The target is the homeodomain-like domain-containing protein from Actinomycetes.

Target sequence: MTVTVEQILSTDITADARAVTAAAVAELDRRADAIAGVPPVPGTPEWEAEQGTDAPLHRETAWRLAAFRIGLAAGLDPLPHLVGLRHTGVSWDTIGRAAGITRQSAHERWAARVSAVVEGRDRAGLQPGARS

Starting minibinder sequence: MEFEDVEDMRDTLRSLLFYAFVSGGNYDLEEFYQAIMDVYNGLKEAQAKGEAPEETSDTLKKAEKWREFLEKERRAA

A model of the two together, with the target as the first chain:
Amino acid sequence: MTVTVEQILSTDITADARAVTAAAVAELDRRADAIAGVPPVPGTPEWEAEQGTDAPLHRETAWRLAAFRIGLAAGLDPLPHLVGLRHTGVSWDTIGRAAGITRQSAHERWAARVSAVVEGRDRAGLQPGARS
Amino acid sequence: MEFEDVEDMRDTLRSLLFYAFVSGGNYDLEEFYQAIMDVYNGLKEAQAKGEAPEETSDTLKKAEKWREFLEKERRAA
């Protein structure tokens, strides 16, 4: 039996599209890990040695910048990474440089969307800043 | 805790792990464990539905390591 064009046009592909995006995001994560390094496994001497130092913050910032750059170049939604970058205190100037645009352009393009995510999480009880 | 999708669960997990690292282990153990378990249980549900199978599987592996670690910490407390 051969699938018709009309059957394809009426097929609900929402789940399929989400699966494609999720696979791309998972691959992005692996590549960002390779660039920025992976954190040590919890409870190991390496993990203990980092407690109280700047290393976890520096690694997270590097990871988020790598993920943002890769995702933007690959056409993925940058918003989750932008939220993380702003949460860790990364300036719009740095975000602009990572995107190859000016600070003002980056702010104009994304600042309202980032704020909307933070406000939505505040209303739902999910507070990005509360985690640090 | 409610999640929109697997991507939301993964972003939440990453934020929780970042918090644990920068706090130097000074998080409230029971609150943090519950947050990890909310993510873990959401991922198990997504896995059962076949939702985003590669992302779900990868995220579960990370969540499982933290669940095991926190369960050991809870017994030691």
């Amino acid at each position: 039996m051969t699938v018709t064009v009309e059957q394809i046009l009426s097929t609900d592909i929402t789940a399929d599209a989400r699966a494609v995006t999720a696979a791309a995001v998972a691959e992005l994560d692996r590549r960002a890990d390779a660039i920025a390094g992976v954190p040590p496994v919890p409870g190991t001497p390496e993990w203990e040695a980092e407690q109280g130092t700047d290393a976890p913050l520096h690694r997270e910032t590097a990871w988020r910048l790598a993920a943002f750059r890769i995702g933007l170049a690959a056409g993925l939604d940058p918003l989750p990474h932008l939220v993380g970058l702003r949460h860790t205190g990364v300036s719009w100037d740095t975000i602009g440089r990572a995107a190859g645009i000016t600070r003002q352009s980056a702010h104009e393009r994304w600042a309202a969307r980032v704020s909307a995510v933070v406000e939505g999480r505040d209303r739902a009880g999910l507070q990005p800043g509360a985690r640090s | 805790m409610e999640f929109e999708d697997v991507e939301d669960m993964r972003d939440t997990l990453r934020s929780l792990l970042f918090y644990a690292f920068v706090s130097g282990g000074n998080y409230d153990l029971e609150e943090f464990y519950q947050a990890i378990m909310d993510v873990y249980n959401g991922l198990k549900e997504a896995q059962a539905k076949g939702e985003a199978p590669e992302e779900t599987s990868d995220t579960l592996k990370k969540a499982e390591k933290w669940r095991e670690f926190l369960e050991k910490e809870r017994r030691a407390a």

Every structure and binding outcome described here is predicted by computation, and none has been measured.

## Mutant 1: positions 14 and 69

With proline in place of the binder's Arg14 and valine in place of its Phe69, computed binding is weaker than for the parent, here the starting design. Neither protein is placed reliably on the target, so contacts cannot explain the result. Proline may disturb helix 1, but its effect cannot be separated from that of the valine in helix 3. Both changes are dropped.

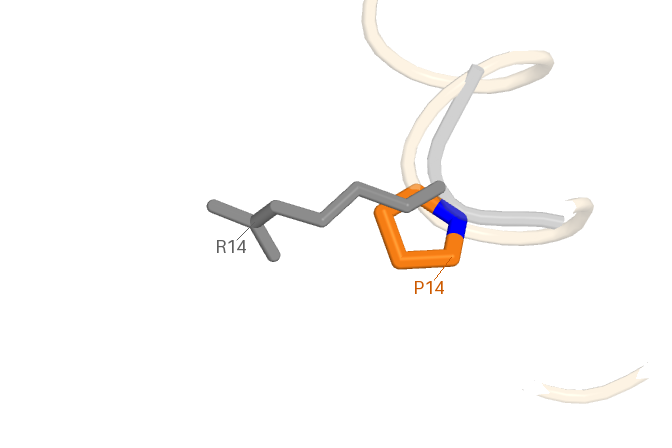
Proline (orange) in place of Arg14 (gray), with the old binder overlaid on the new pose and no target residue (blue in other close-ups) near enough to draw. Each close-up shows one of several predicted models, with close polar atoms joined by dashes; a bond that most other predictions lack is treated as absent in the text.

## Mutant 2: position 18

Judged against the parent, the mutant with aspartate in place of Phe18 has a looser predicted hold. Again, neither docking is trustworthy. A short, charged side chain may be a poor substitute for a broad nonpolar ring on helix 1, and the parent stands.

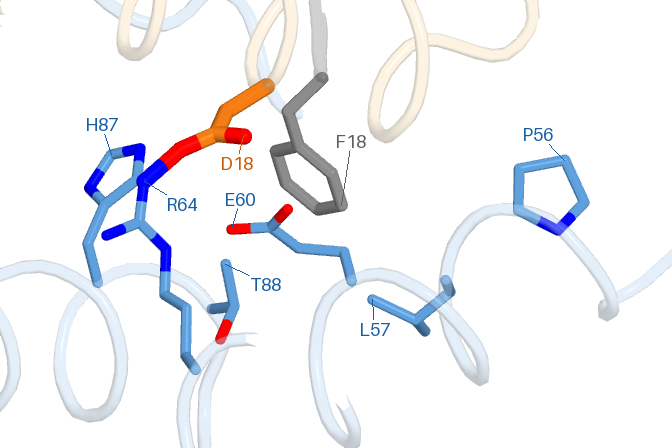
Aspartate in place of Phe18, near the target's Pro56, Leu57 and Glu60.

## Mutant 3: position 17

Threonine in place of Leu17 gives the mutant the advantage in predicted binding. The binder now has a credible position on the target, yet Thr17, in helix 1, makes no consistent contact there. Perhaps the larger leucine hinders the helix's approach. This mutant becomes the parent.

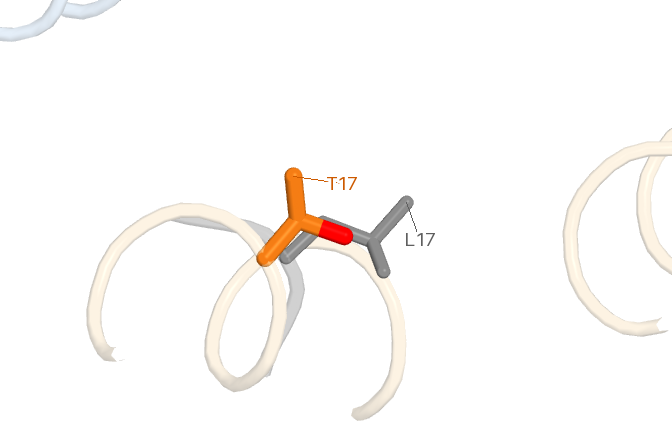
Threonine in place of Leu17, with no target residue near enough to draw.

## Mutant 4: positions 16 and 18

With arginine in place of Leu16 and isoleucine in place of Phe18, predicted binding stays put. Phe18 lies against the target's Leu57, Glu60, His87 and Thr88, of which isoleucine keeps only Glu60. However, Arg16 reaches the target's Gly129, where leucine has no regular partner, and the binder's Val22 meets Leu57. These gains and losses may cancel. Neither change is kept.

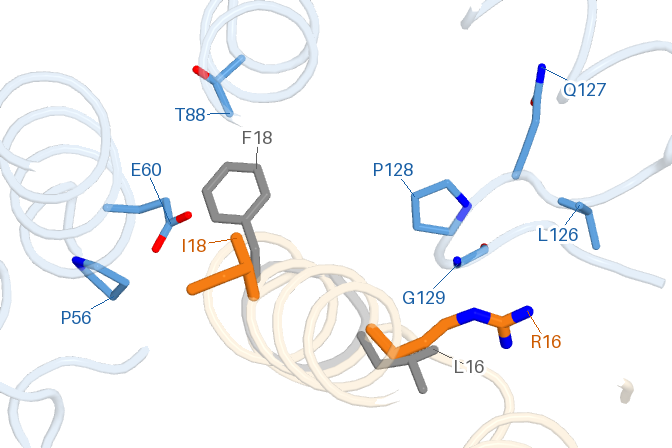
Arginine in place of Leu16 and isoleucine in place of Phe18, with target residues including Glu60, Thr88 and Gly129.

## Mutant 5: position 54

Glutamine in place of Glu54 is predicted to preserve affinity. The glutamate, in helix 3, forms a salt bridge with the target's Arg30, while the neutral glutamine finds no lasting contact. The bridge apparently adds little, as is common where water competes for charged groups. The parent is unchanged.

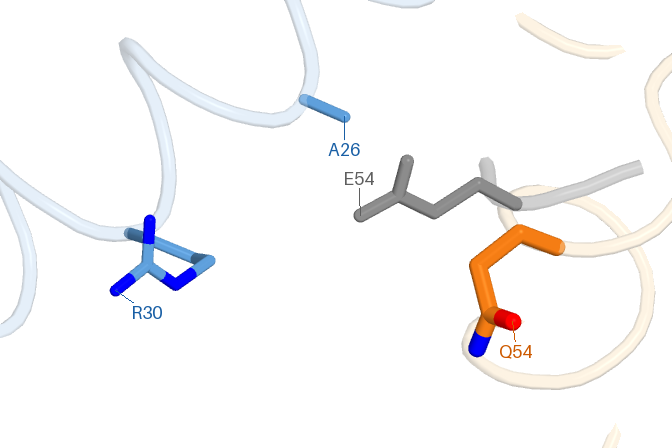
Glutamine in place of Glu54, beside the target's Ala26 and Arg30.

## Mutant 6: position 65

For alanine in place of Lys65, computed binding is essentially unaltered. Lysine extends from helix 3 to rest on Val41 in a target loop, whereas alanine only grazes Val41 and Pro42. The long side chain seems dispensable, but removing it brings no benefit, so Lys65 stays.

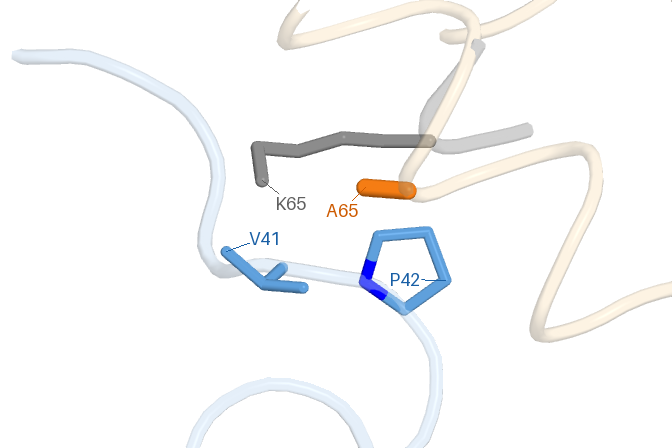
Alanine in place of Lys65, beside the target's Val41 and Pro42.

## Mutant 7: positions 16 and 69

Methionine in place of Leu16, together with serine in place of Phe69, loosens the modelled hold. In the parent, Phe69 covers the target's Pro42 and Gly43, while Leu16 has no stable partner. The mutant cannot be placed with confidence. Aromatic rings sit well against proline and glycine, making the lost ring the likelier cause, although neither change is tested alone. Both are discarded.

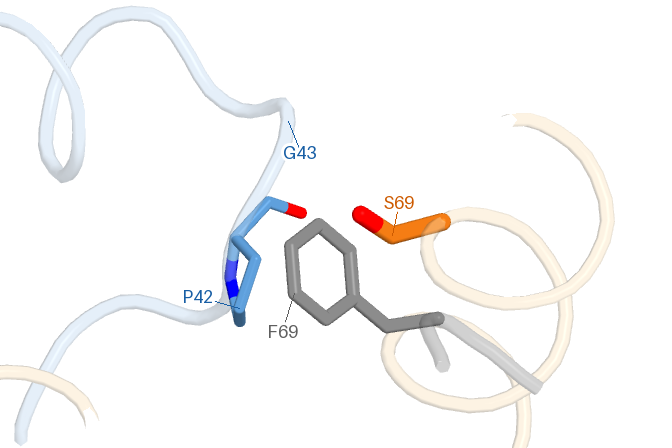
Serine in place of Phe69, beside the target's Pro42 and Gly43.

## Mutant 8: position 14

Tryptophan in place of Arg14 leaves the parent with a large advantage in predicted binding. Arg14 forms a salt bridge with the target's Glu60 and lies along Trp63, despite the positive charge of the target's Arg64 nearby. With tryptophan, no reliable docking remains. The bulky, neutral ring cannot replace the charge pair and may not fit the space. Arg14 is retained.

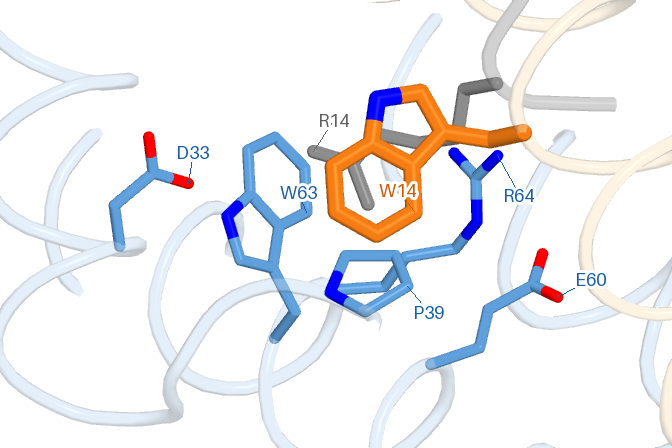
Tryptophan in place of Arg14, near the target's Glu60, Trp63 and Arg64.

## Mutant 9: positions 14 and 66

With leucine in place of both Arg14 and Trp66, predicted binding goes down sharply. The mutant lacks the arginine that engages the target's Glu60 and Trp63, as well as the helix 3 ring that rests on its Pro42, and its placement becomes uncertain. The previous mutant makes position 14 a plausible cause, but losing Trp66 may also contribute. The parent stands.

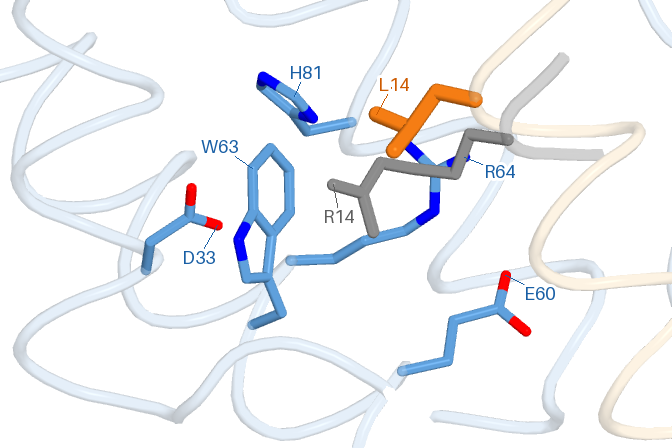
Leucine in place of Arg14, near the target's Glu60, Trp63 and Arg64.

## Mutant 10: position 18

Leucine in place of Phe18 is predicted to enhance affinity greatly. Leucine keeps the contacts with the target's Leu57 and Glu60, gives up His87 and Thr88, and adds Pro56. Elsewhere on helix 1, Glu7 now meets the target's Pro80, and Arg10 meets its Trp63 while nearing the like-charged Arg64.

Leucine probably lets the whole helix seat better. Shape seems to matter as well as size, since isoleucine, which branches closer to the backbone, brings no gain alongside Arg16 in mutant 4. The Leu18 mutant becomes the parent.

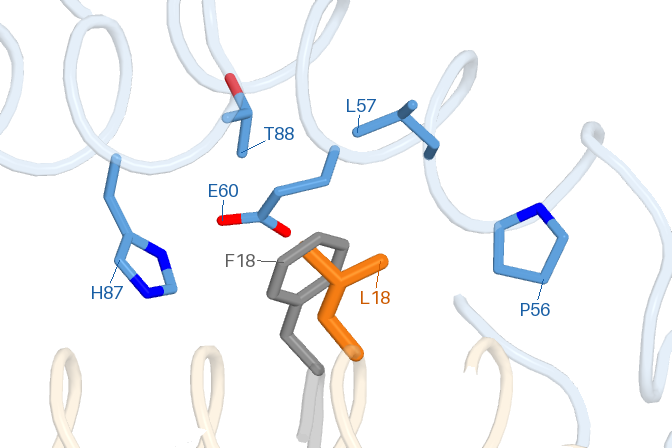
Leucine in place of Phe18, among the target's Pro56, Leu57, Glu60, His87 and Thr88.

## Mutant 11: position 11

For asparagine in place of Asp11, computed binding is far weaker. This helix 1 aspartate forms a salt bridge with the target's Arg64, whereas asparagine merely brushes Arg64 and Pro80. The binder's Arg10 also shifts its packing from the target's Trp63 to Asp29.

Aspartate and asparagine are nearly the same size, which points to charge. The binder's Arg10 and Arg14 both lie near Arg64, and Asp11 probably offsets their repulsion from it. The aspartate stays.

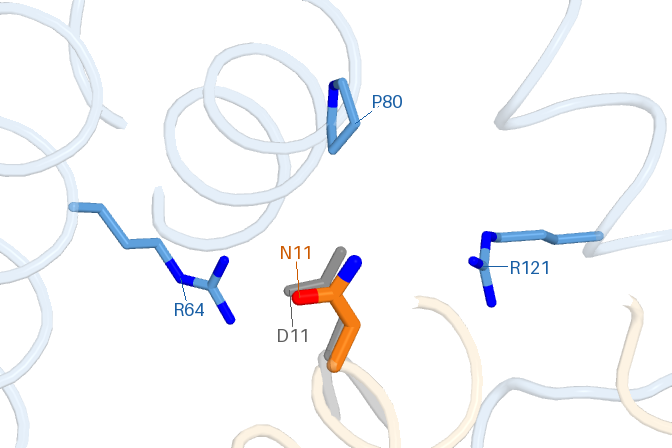
Asparagine in place of Asp11, near the target's Arg64, Pro80 and Arg121.

## Mutant 12: position 65

With proline in place of Lys65, the predicted hold is neither firmer nor looser than the parent's. Proline keeps lysine's contact with the target's Val41 and adds Pro42. It usually strains a helix, so any cost here is presumably small or repaid by the added packing. The change is not carried forward.

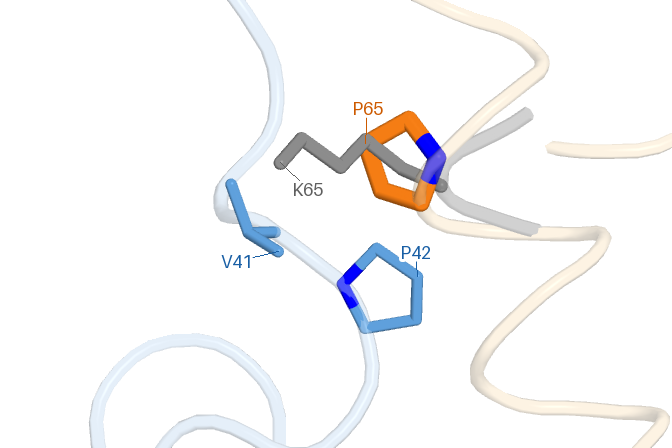
Proline in place of Lys65, against the target's Val41 and Pro42.

## Mutant 13: position 31

Leucine in place of Glu31 ties with the parent in predicted binding. The glutamate, on helix 2, only skims the target's Leu126, and leucine makes no persistent contact. The position seems too peripheral for added nonpolar surface to help, and Glu31 remains.

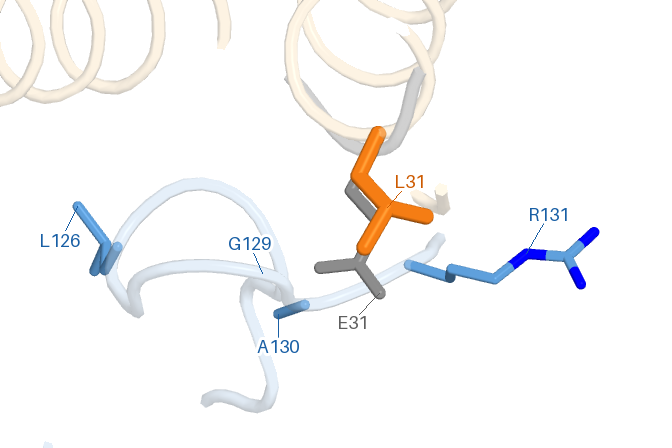
Leucine in place of Glu31, near the target's Leu126, Gly129 and Arg131.

## Mutant 14: positions 21 and 55

With alanine in place of Phe21 and leucine in place of Glu55, predicted binding goes up. On helix 1, Phe21 touches the target's Pro40, Trp47, Glu50 and Pro56, and makes a backbone hydrogen bond with Gly52. Alanine keeps only Trp47 and Pro56, but the binder's Thr17 and Ala20 now also meet Trp47. Meanwhile, the binder's Phe69 leaves Trp47, and its Arg14 stops packing against the target's Glu60 while keeping the salt bridge.

On helix 3, Glu55 touches the target's Ala26 and sits near the negative Asp29. Leucine removes that pairing of like charges and covers both Val25 and Ala26. A closer fit around Trp47, a better nonpolar match at position 55, or both could explain the gain. Both changes pass into the new parent.

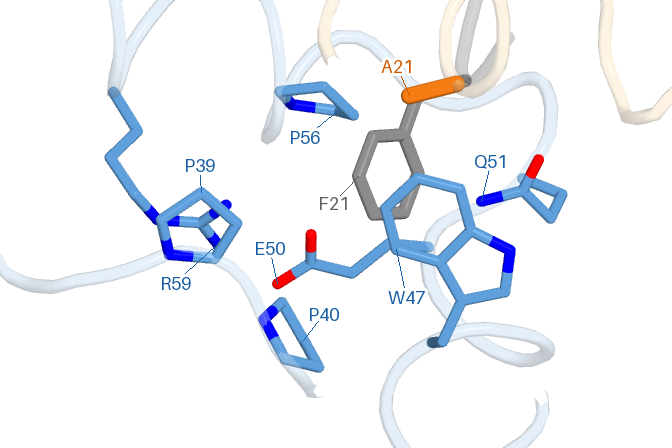
Alanine in place of Phe21, with target residues including Pro40, Trp47, Glu50 and Pro56.

## Mutant 15: positions 10 and 27

Lysine in place of Arg10, with tryptophan in place of Tyr27, is expected to preserve affinity. Like arginine, lysine forms a salt bridge with the target's Asp29 and sits near Arg64, suggesting that either positive side chain serves. Neither ring at loop position 27 contacts the target consistently. A hydrogen bond from the binder's Gly25 backbone to the target's Gln51 disappears without evident cost. The parent is kept.

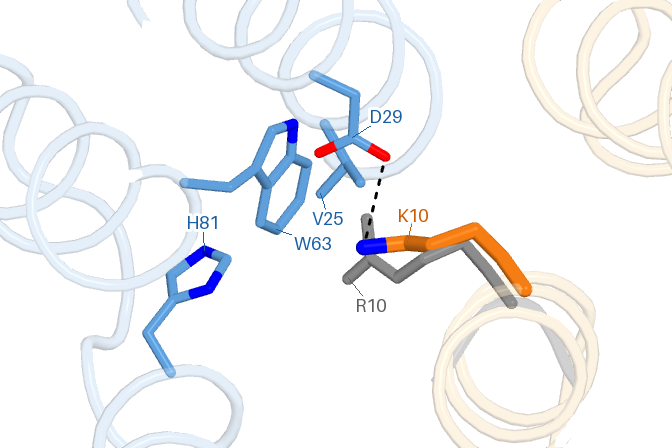
Lysine in place of Arg10, near the target's Val25, Asp29, Trp63 and His81.

## Mutant 16: positions 28 and 31

For isoleucine in place of Asp28 and aspartate in place of Glu31, computed binding is about the same. Loop position 28 has no regular target partner before or after. Glu31 has none in this parent either, and Asp31 only grazes the target's Pro128, against which the binder's Tyr19 no longer packs. This edge of the interface appears tolerant, and neither change is adopted.

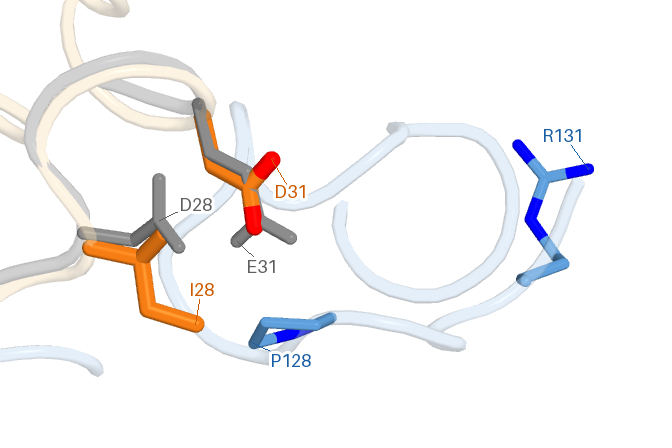
Isoleucine in place of Asp28 and aspartate in place of Glu31, with the target's Pro128 and Arg131.

## Mutant 17: positions 10 and 14

Judged against the parent, valine in place of Arg10 with lysine in place of Arg14 gives a far looser predicted hold. Valine loses the salt bridge to the target's Asp29 and scarcely reaches that residue, while Lys14 maintains the contacts with the target's Glu60 and Trp63.

The binder also loses Tyr19's packing against Pro128 and Gly25's bond to Gln51, though each loss is tolerated in an earlier mutant. The missing Asp29 bridge is therefore the leading suspect, but a cost from Lys14 cannot be excluded. Both arginines stay.

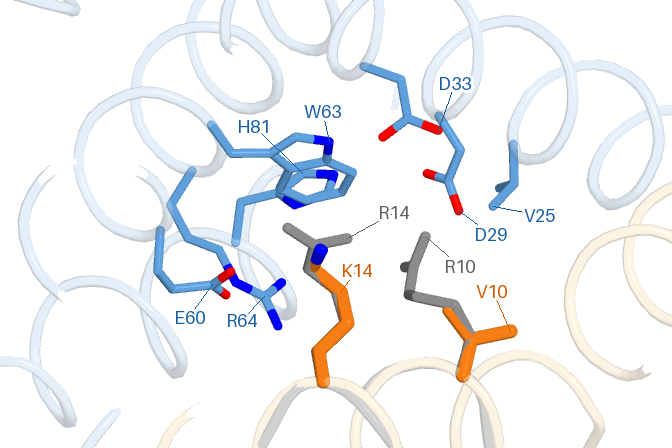
Valine in place of Arg10 and lysine in place of Arg14, near the target's Asp29, Glu60, Trp63 and Arg64.

## Mutant 18: position 54

Glutamine in place of Glu54, now tried on the current parent, gives a tie in predicted binding. The salt bridge with the target's Arg30 gives way to packing against Ala26 and Arg30. As in mutant 5, this charge seems optional, and the parent stands.

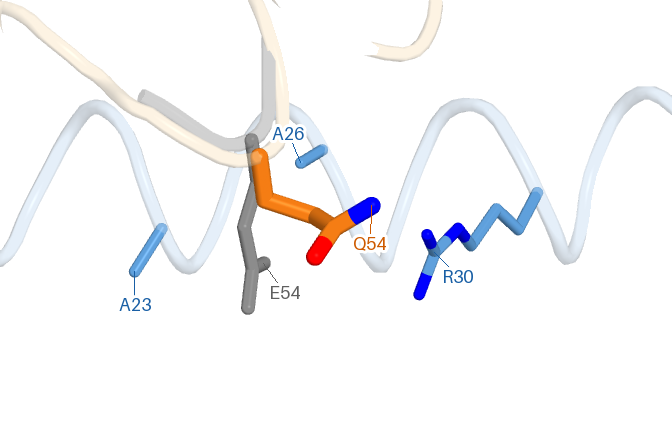
Glutamine in place of Glu54, beside the target's Ala23, Ala26 and Arg30.

## Mutant 19: position 27

With glutamate in place of Tyr27, predicted binding falls steeply. Neither residue has a lasting target contact, yet the binder docks differently, so local contacts do not explain the loss. Since tryptophan is tolerated here in mutant 15, an aromatic ring may support the binder's loop, or the new charge may favor another orientation. The change is dropped.

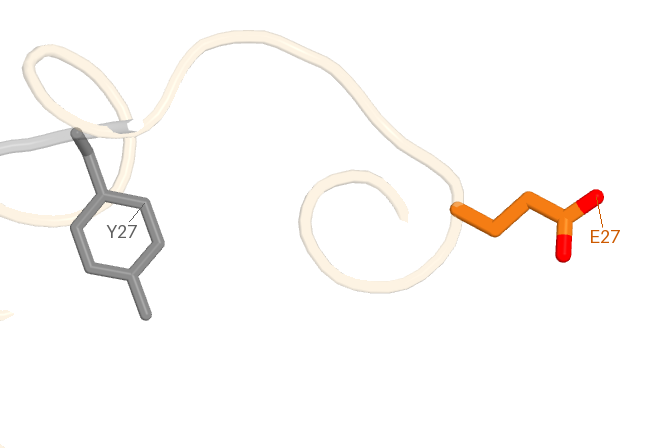
Glutamate in place of Tyr27, with the old binder overlaid on the new pose and no target residue near enough to draw.

## What this target wants from a binder

The best design overall is mutant 14, which carries Thr17, Leu18, Ala21 and Leu55. It is predicted to bind far better than the starting design, through a confidently modelled interface.

Final sequence: MEFEDVEDMRDTLRSLTLYAAVSGGNYDLEEFYQAIMDVYNGLKEAQAKGEAPELTSDTLKKAEKWREFLEKERRAA

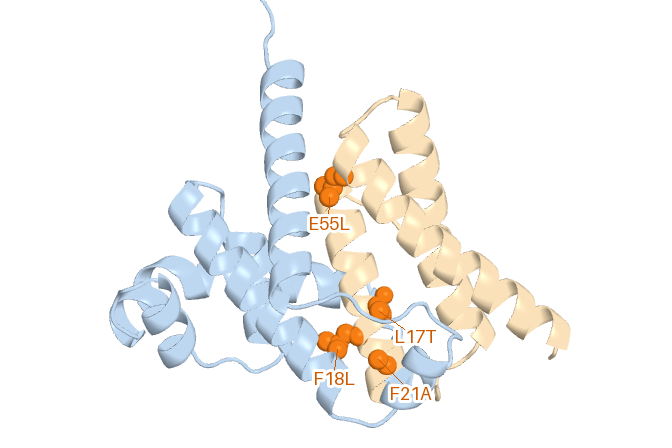
The final complex, with the target pale blue, the binder pale orange and side chains that differ from the start shown as orange spheres.

The predictions favor matched charges along the binder's helix 1: arginine or lysine at position 10 for the target's Asp29, aspartate at 11 for its Arg64, and arginine at 14 for its Glu60 and Trp63. Further along, they favor compact side chains, with threonine at 17 near the target's Pro39 and Trp47, and leucine at 18 against its Pro56 and Leu57. Alanine at 21, beside Trp47, is favored together with leucine at 55, which faces the target's Val25 and Ala26.

On helix 3, the aromatic Trp66 and Phe69 cover the target's loop around Pro42 and seem worth keeping, although each is replaced only alongside another change. The binder's Asp58 and Lys62 form salt bridges with the target's Arg30 and Asp33, but their importance is untested. Binder positions 28, 31, 54 and 65 tolerate the changes tried.

The predictions argue against removing the charges at binder positions 10, 11 and 14, restoring the bulkier Leu17 or Phe18, and placing an acidic side chain at position 18 or 27.